The target is a toxin of the PemK/MazF family, from a type II toxin-antitoxin system in Actinomycetes. The site of interest spans a helix near its C-terminus, the strand leading into that helix, and loops from earlier in the chain.

Target sequence: MSNRFFRGQIWAATLPGLSEEEFYLVISQNPRNHGLGTALVVRITSKVKPDLASIVRIPAGEPVRGRVLCDDIEEMRDADAHRLLGAFSPLTMRMVSRALRVALALD

The starting design is a 77-residue minibinder: QPLSASFRSFLSPGEYAVLAAHFKYARKAYGDDPAFVARLDELNAAGDRAAFREMKELIIERFRGEEGFSPSDLDLA

Backbone model:
């Protein structure tokens, strides 16, 4: 239970108040996920989005396709998560880290 | 060259997925470093807990100082 969520994982989940299952990328650090039993996540969408520095186009060869909306940060609880879809490569996670810095105005 | 299924004997599916993503990327990104690839492949073939620990250390050291790399992502098992 305590080690369920690892940064870089992609989960199919239905968050509270939403009726549809979506794909979410775990962005929070592993010790935080372990200690709190939840994860901070960003949504993955198949929809076309503007070219913003906070939106990552997922490279070919990753477990899912689409775009990562790094400005759309939510909390995912254990009960919300349905199934593991895989994990992004370190390359894609570097792109996500850059996009999060933009979204949060961090250096 | 996929991550060995032997690692599943002591890693959860989620832990295995993260390690596999790092192994696959590291092997490709540094594919023109034959000593590194040979060592990764040796550890992959061994597939035990000692090989797992050494593989994590090898990948972390290879990526040391790379922008955006988070070594804590490999704090597995």

The binder lays its second helix across the target's G86, A87 and P90. Its acidic C-terminal loop reaches the target's R94 and R98, then R7, N30 and F6. Each round makes one edit to the baseline, meaning the best design so far. All structures and binding effects here come from computer predictions, not from measurements.

Round one tries A17Q in the binder's second helix, where the alanine rests against the target's G86. The binder bearing A17Q is predicted to stick far worse than the baseline. No reliable pose emerges, so any explanation is tentative. Glycine has no side chain and lets a helix come very close, which probably leaves too little room for glutamine.

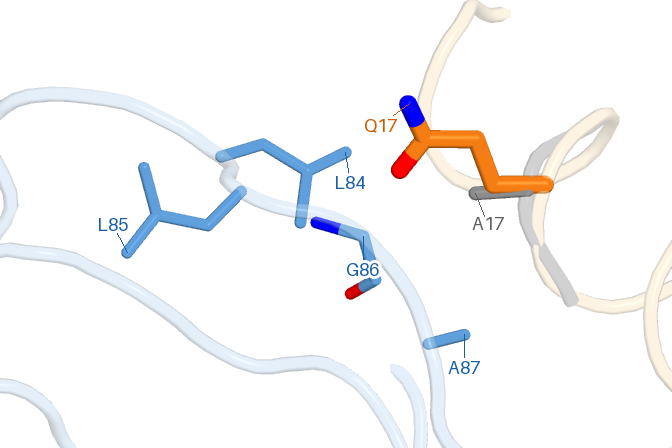
A17Q beside the target's L84, L85, G86 and A87, with the old side chain in gray, the new one in orange and target residues in blue. Here and below, any dashes link polar atoms that lie close in one sampled model; the description keeps to bonds found in a majority of the models.

Round two is E67W, in the binder's C-terminal loop, where the glutamate forms a salt bridge with the target's R98. In the modelled complex, this edit sharply reduces affinity. The binder cannot be placed with confidence. Tryptophan can stack against arginine, but it is bulky and uncharged, and the missing negative charge is a likely problem. The baseline keeps E67.

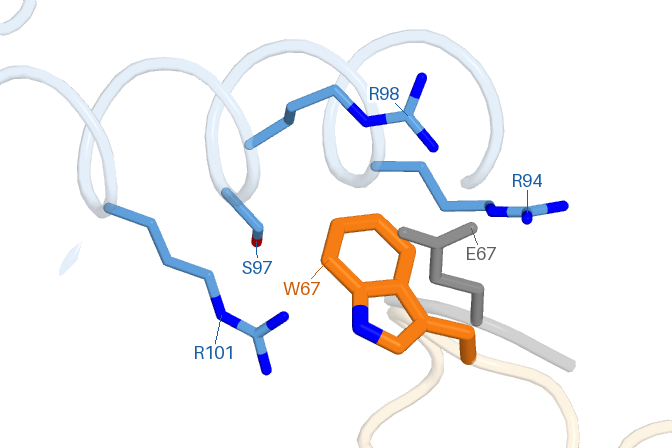
E67W with the target's R94, S97, R98 and R101.

Round three makes S70Y in the same loop, replacing a serine that only grazes the target's R7. Predicted affinity following S70Y turns out much higher, and the edit joins the baseline. The tyrosine lies against the target's R7 and Q29. Nearby, the backbone of binder G68 gains a hydrogen bond to R7, and binder E67 settles against the target's R94 and R98. A broad ring suits the flat ends of arginine and glutamine, and it may also steady the whole loop.

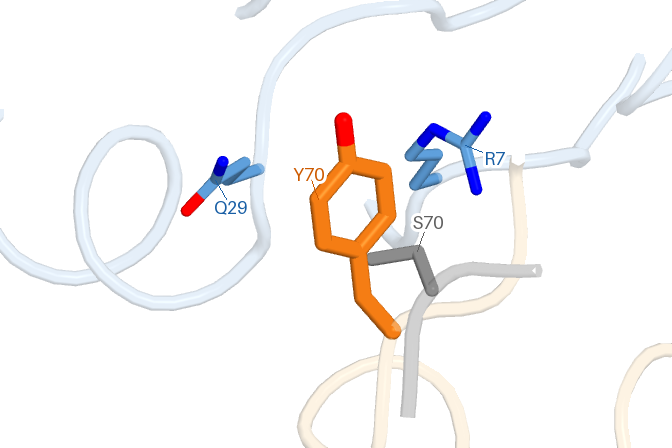
S70Y with the target's R7 and Q29.

Round four tries P13E near the start of the second helix, where proline has only a glancing contact with the target's L84. The computed binding verdict is an improvement, so E13 is carried forward. The glutamate now presses against L84. Its methylene groups can probably cover part of the leucine while its charge stays in water, and a negative charge also tends to suit a helix's first turn.

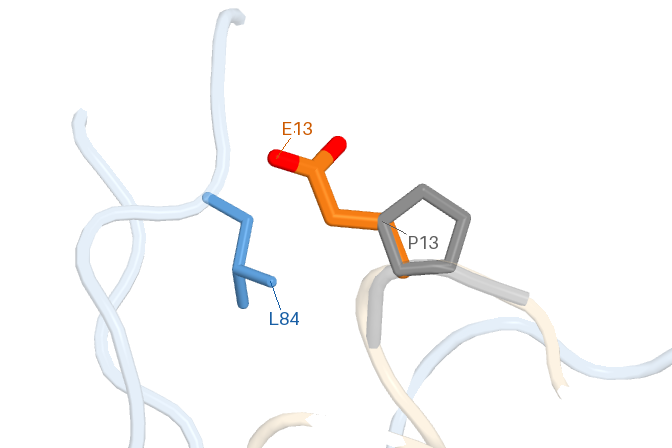
P13E with the target's L84.

Round five is D75I, near the binder's C-terminus, where the aspartate just brushes the target's F6. The binder bearing D75I is expected to hold on far more weakly than the baseline. Isoleucine only skims the target's F6 and N30. Binder G14 loses its backbone hydrogen bond to the target's Q9, and binder E67 trades its packing on the target's R94 and R101 for a backbone hydrogen bond to R94. These scattered changes suggest a shifted fit, with little hydrophobic contact gained in return.

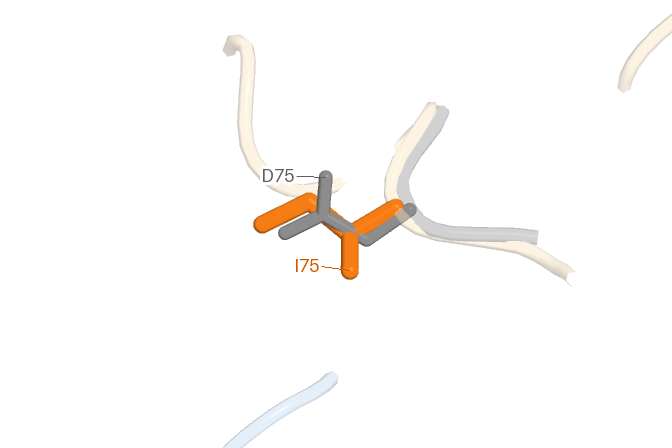
D75I, with no target residue near enough to be drawn.

Round six makes V18Y in the second helix. The valine sits lightly against the target's F6, R7, Q9 and A87. This edit is predicted to be strongly affinity-reducing, and it yields no dependable pose. Light contacts on several sides may mark a small enclosed space that a tyrosine ring would overfill.

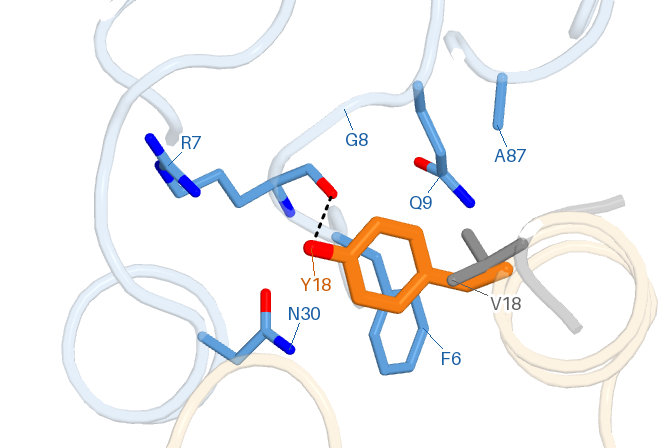
V18Y amid the target's F6, R7, G8, Q9, N30 and A87.

Round seven tries P2A at the binder's N-terminus, where the proline makes no lasting contact with the target. Modelled affinity turns out essentially unchanged. Alanine makes no lasting contact either, as fits a position outside the interface, and the baseline keeps P2.

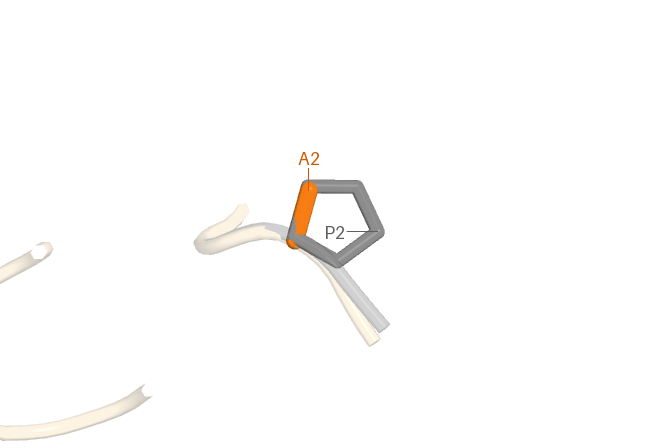
P2A, with no target residue within drawing range.

Round eight is E67K. In the current baseline, this glutamate lies against the target's R94, R98 and R101 and forms salt bridges with the last two. The predicted verdict on binding is much worse. The pose is too uncertain to read contacts from, but a positive lysine among these arginines would plausibly turn attraction into repulsion.

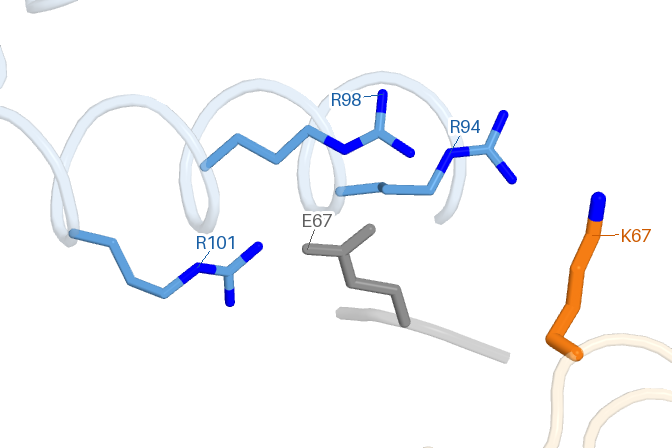
E67K laid onto the earlier design's pose, with the target's R94, R98 and R101.

Round nine makes F63M in the binder's fourth helix, where the phenylalanine leans on the target's P90. The binder bearing F63M is predicted to stick better, and it becomes the baseline. Methionine keeps the P90 contact, while binder E67 stops packing against the target's R101 but retains the salt bridge. The contacts do not explain the gain, though a flexible side chain may fit the proline more comfortably than a rigid ring.

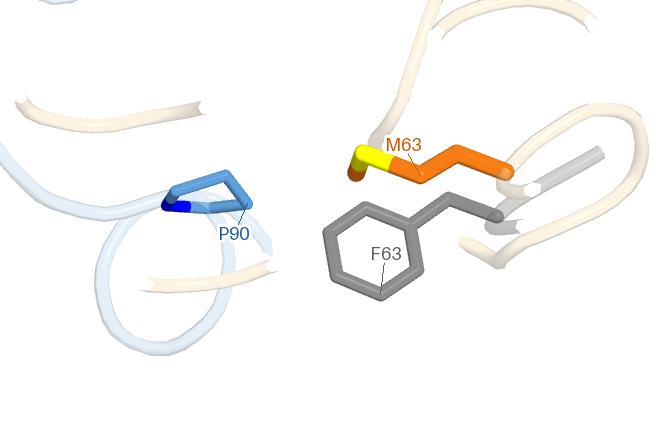
F63M with the target's P90.

Round ten tries D73Y in the C-terminal loop. The aspartate forms a salt bridge with the target's R7, and its backbone hydrogen-bonds to the target's N30. In the computed complex, this edit lowers affinity greatly. Tyrosine keeps the N30 bond and both touches and hydrogen-bonds to R7, but the salt bridge is gone. Binder G68 and Y70 also lose their hold on R7. The arginine seems better served by one ring and one acid than by two competing rings.

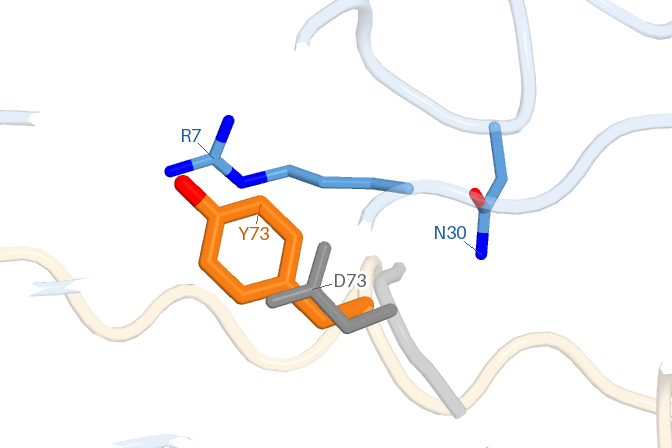
D73Y with the target's R7 and N30.

Round eleven is E67M, replacing the glutamate that pairs with the target's R98 and R101 and also contacts R94. Expected affinity turns out much lower. Methionine retains the packing and backbone hydrogen bond at R94 but loses the other arginines. Binder E66 loses its salt bridge to R94, and binder G68 and Y70 let go of the target's R7, losses that a few new contacts elsewhere do not offset. With tryptophan, lysine and methionine all faring poorly, the negative charge looks like what matters here.

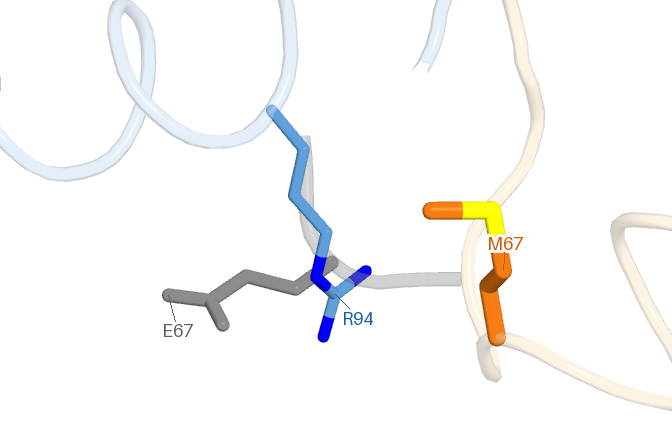
E67M with the target's R94, the old binder laid onto the new pose.

Round twelve makes E15K in the second helix, where the glutamate rests on the target's F6. The modelled verdict is that binding worsens, so E15 stays. Lysine rests on F6 too, so packing offers no explanation. A positive charge may simply be less welcome on this arginine-rich face of the target.

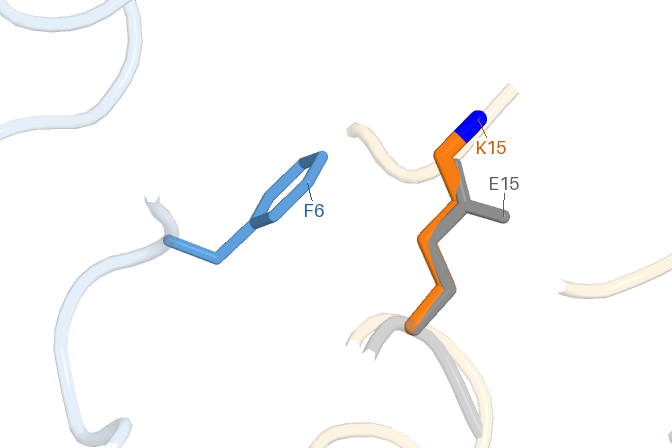
E15K with the target's F6.

Round thirteen tries Y25R, further along that helix. The tyrosine covers the target's P90 and L91 and hydrogen-bonds to its R94. The binder bearing Y25R is predicted to stick far worse than the baseline. Arginine still reaches P90 and L91, but the hydrogen bond gives way to a like charge close to R94, and binder E66 loses its salt bridge there. Repulsion probably adds to the cost of losing the ring and its hydroxyl.

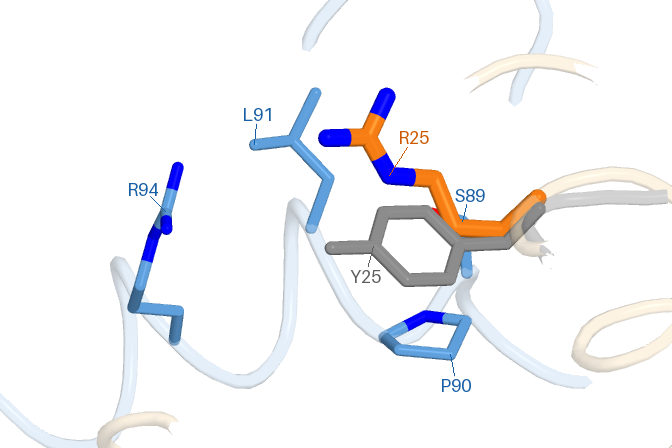
Y25R with the target's S89, P90, L91 and R94.

Round fourteen is Y25E, replacing the same tyrosine and its contacts with the target's P90, L91 and R94. This variant is computed to reduce affinity heavily. Glutamate touches only P90 and forms no salt bridge with R94. In the binder's loop, E67 loses its packing on R94 and G68 its bond to the target's R7. Since neither charge substitutes well, tyrosine's value probably lies in pairing a nonpolar ring with a well-placed hydroxyl.

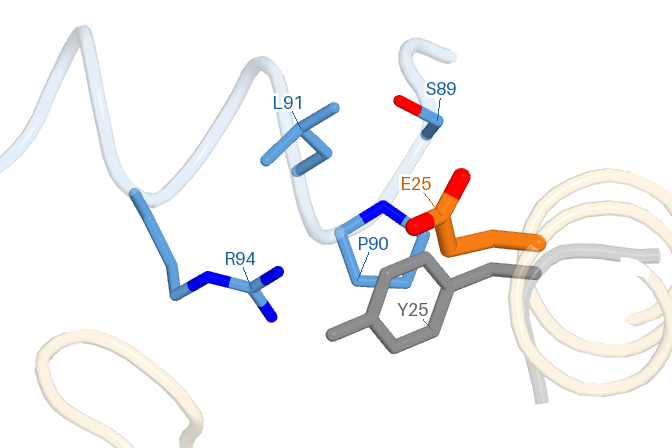
Y25E with the target's S89, P90, L91 and R94.

Round fifteen makes E13F, where the binder's glutamate lies against the target's L84. Predicted affinity turns out far lower, and the complex has no trustworthy pose. Phenylalanine might seem a natural partner for leucine, but glutamate outperforms both it and proline. This position may favor a flexible, polar side chain.

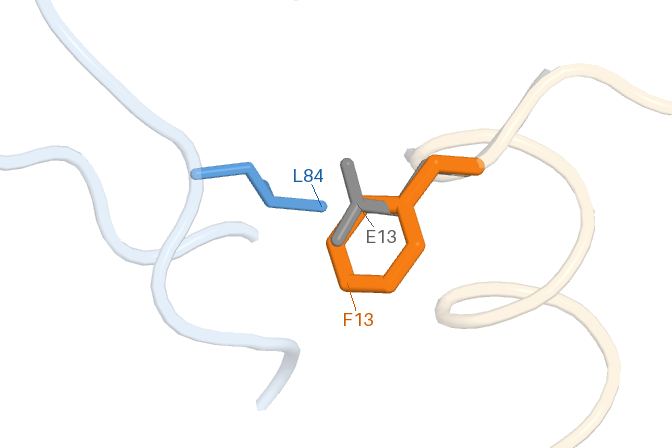
E13F laid onto the earlier design's pose, with the target's L84.

Round sixteen tries L76Q in the binder's tail, where leucine sits against the target's F6. The computed verdict is weaker binding, and L76 stays. Glutamine hardly reaches F6. Binder A77 moves onto the ring instead, and binder D73 loses its backbone hydrogen bond to the target's N30. Leucine's hydrophobic contact likely helps hold the tail in place.

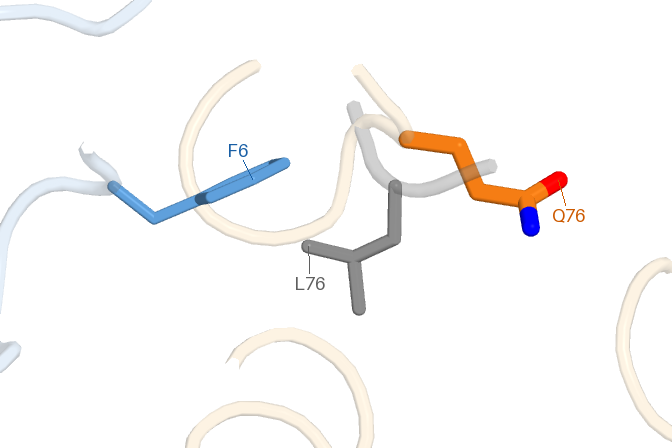
L76Q with the target's F6.

The best design overall carries P13E+F63M+S70Y. It is predicted to bind far better than the starting design, and its interface is modelled with confidence.

Final sequence: QPLSASFRSFLSEGEYAVLAAHFKYARKAYGDDPAFVARLDELNAAGDRAAFREMKELIIERMRGEEGFYPSDLDLA

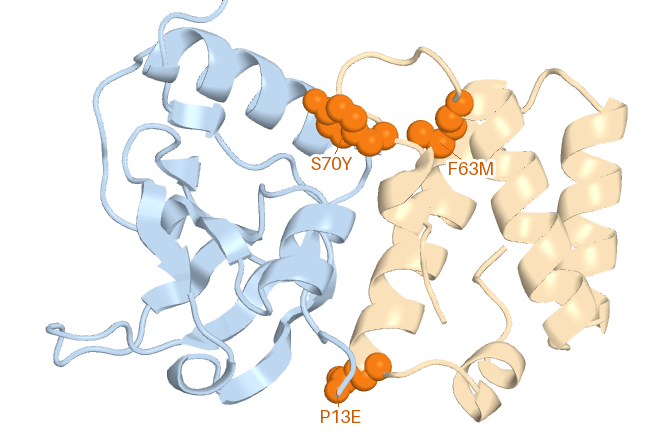
The whole final complex, with the target in pale blue, the binder in pale orange and the side chains that differ from the start as orange spheres.

Against this target, the predictions favor acids facing the arginines: binder E67 for R98 and R101, and binder D73 for R7, with binder E66 also pairing with R94. They favor tyrosine at binder position 70, against the target's R7 and Q29, and at position 25, over the target's P90 and L91 with a hydrogen bond to R94. Among the residues tried, methionine at binder position 63 best suits the target's P90, leucine at 76 suits its F6, and glutamate at 13 suits its L84.

The predictions also favor keeping binder A17 and V18 small, where the helix runs close to the target's G86 and A87. They argue against positive charges at binder positions 15, 25 and 67, against an acid at 25, and against trading the acids at 13, 67, 73 or 75 for hydrophobic or aromatic side chains.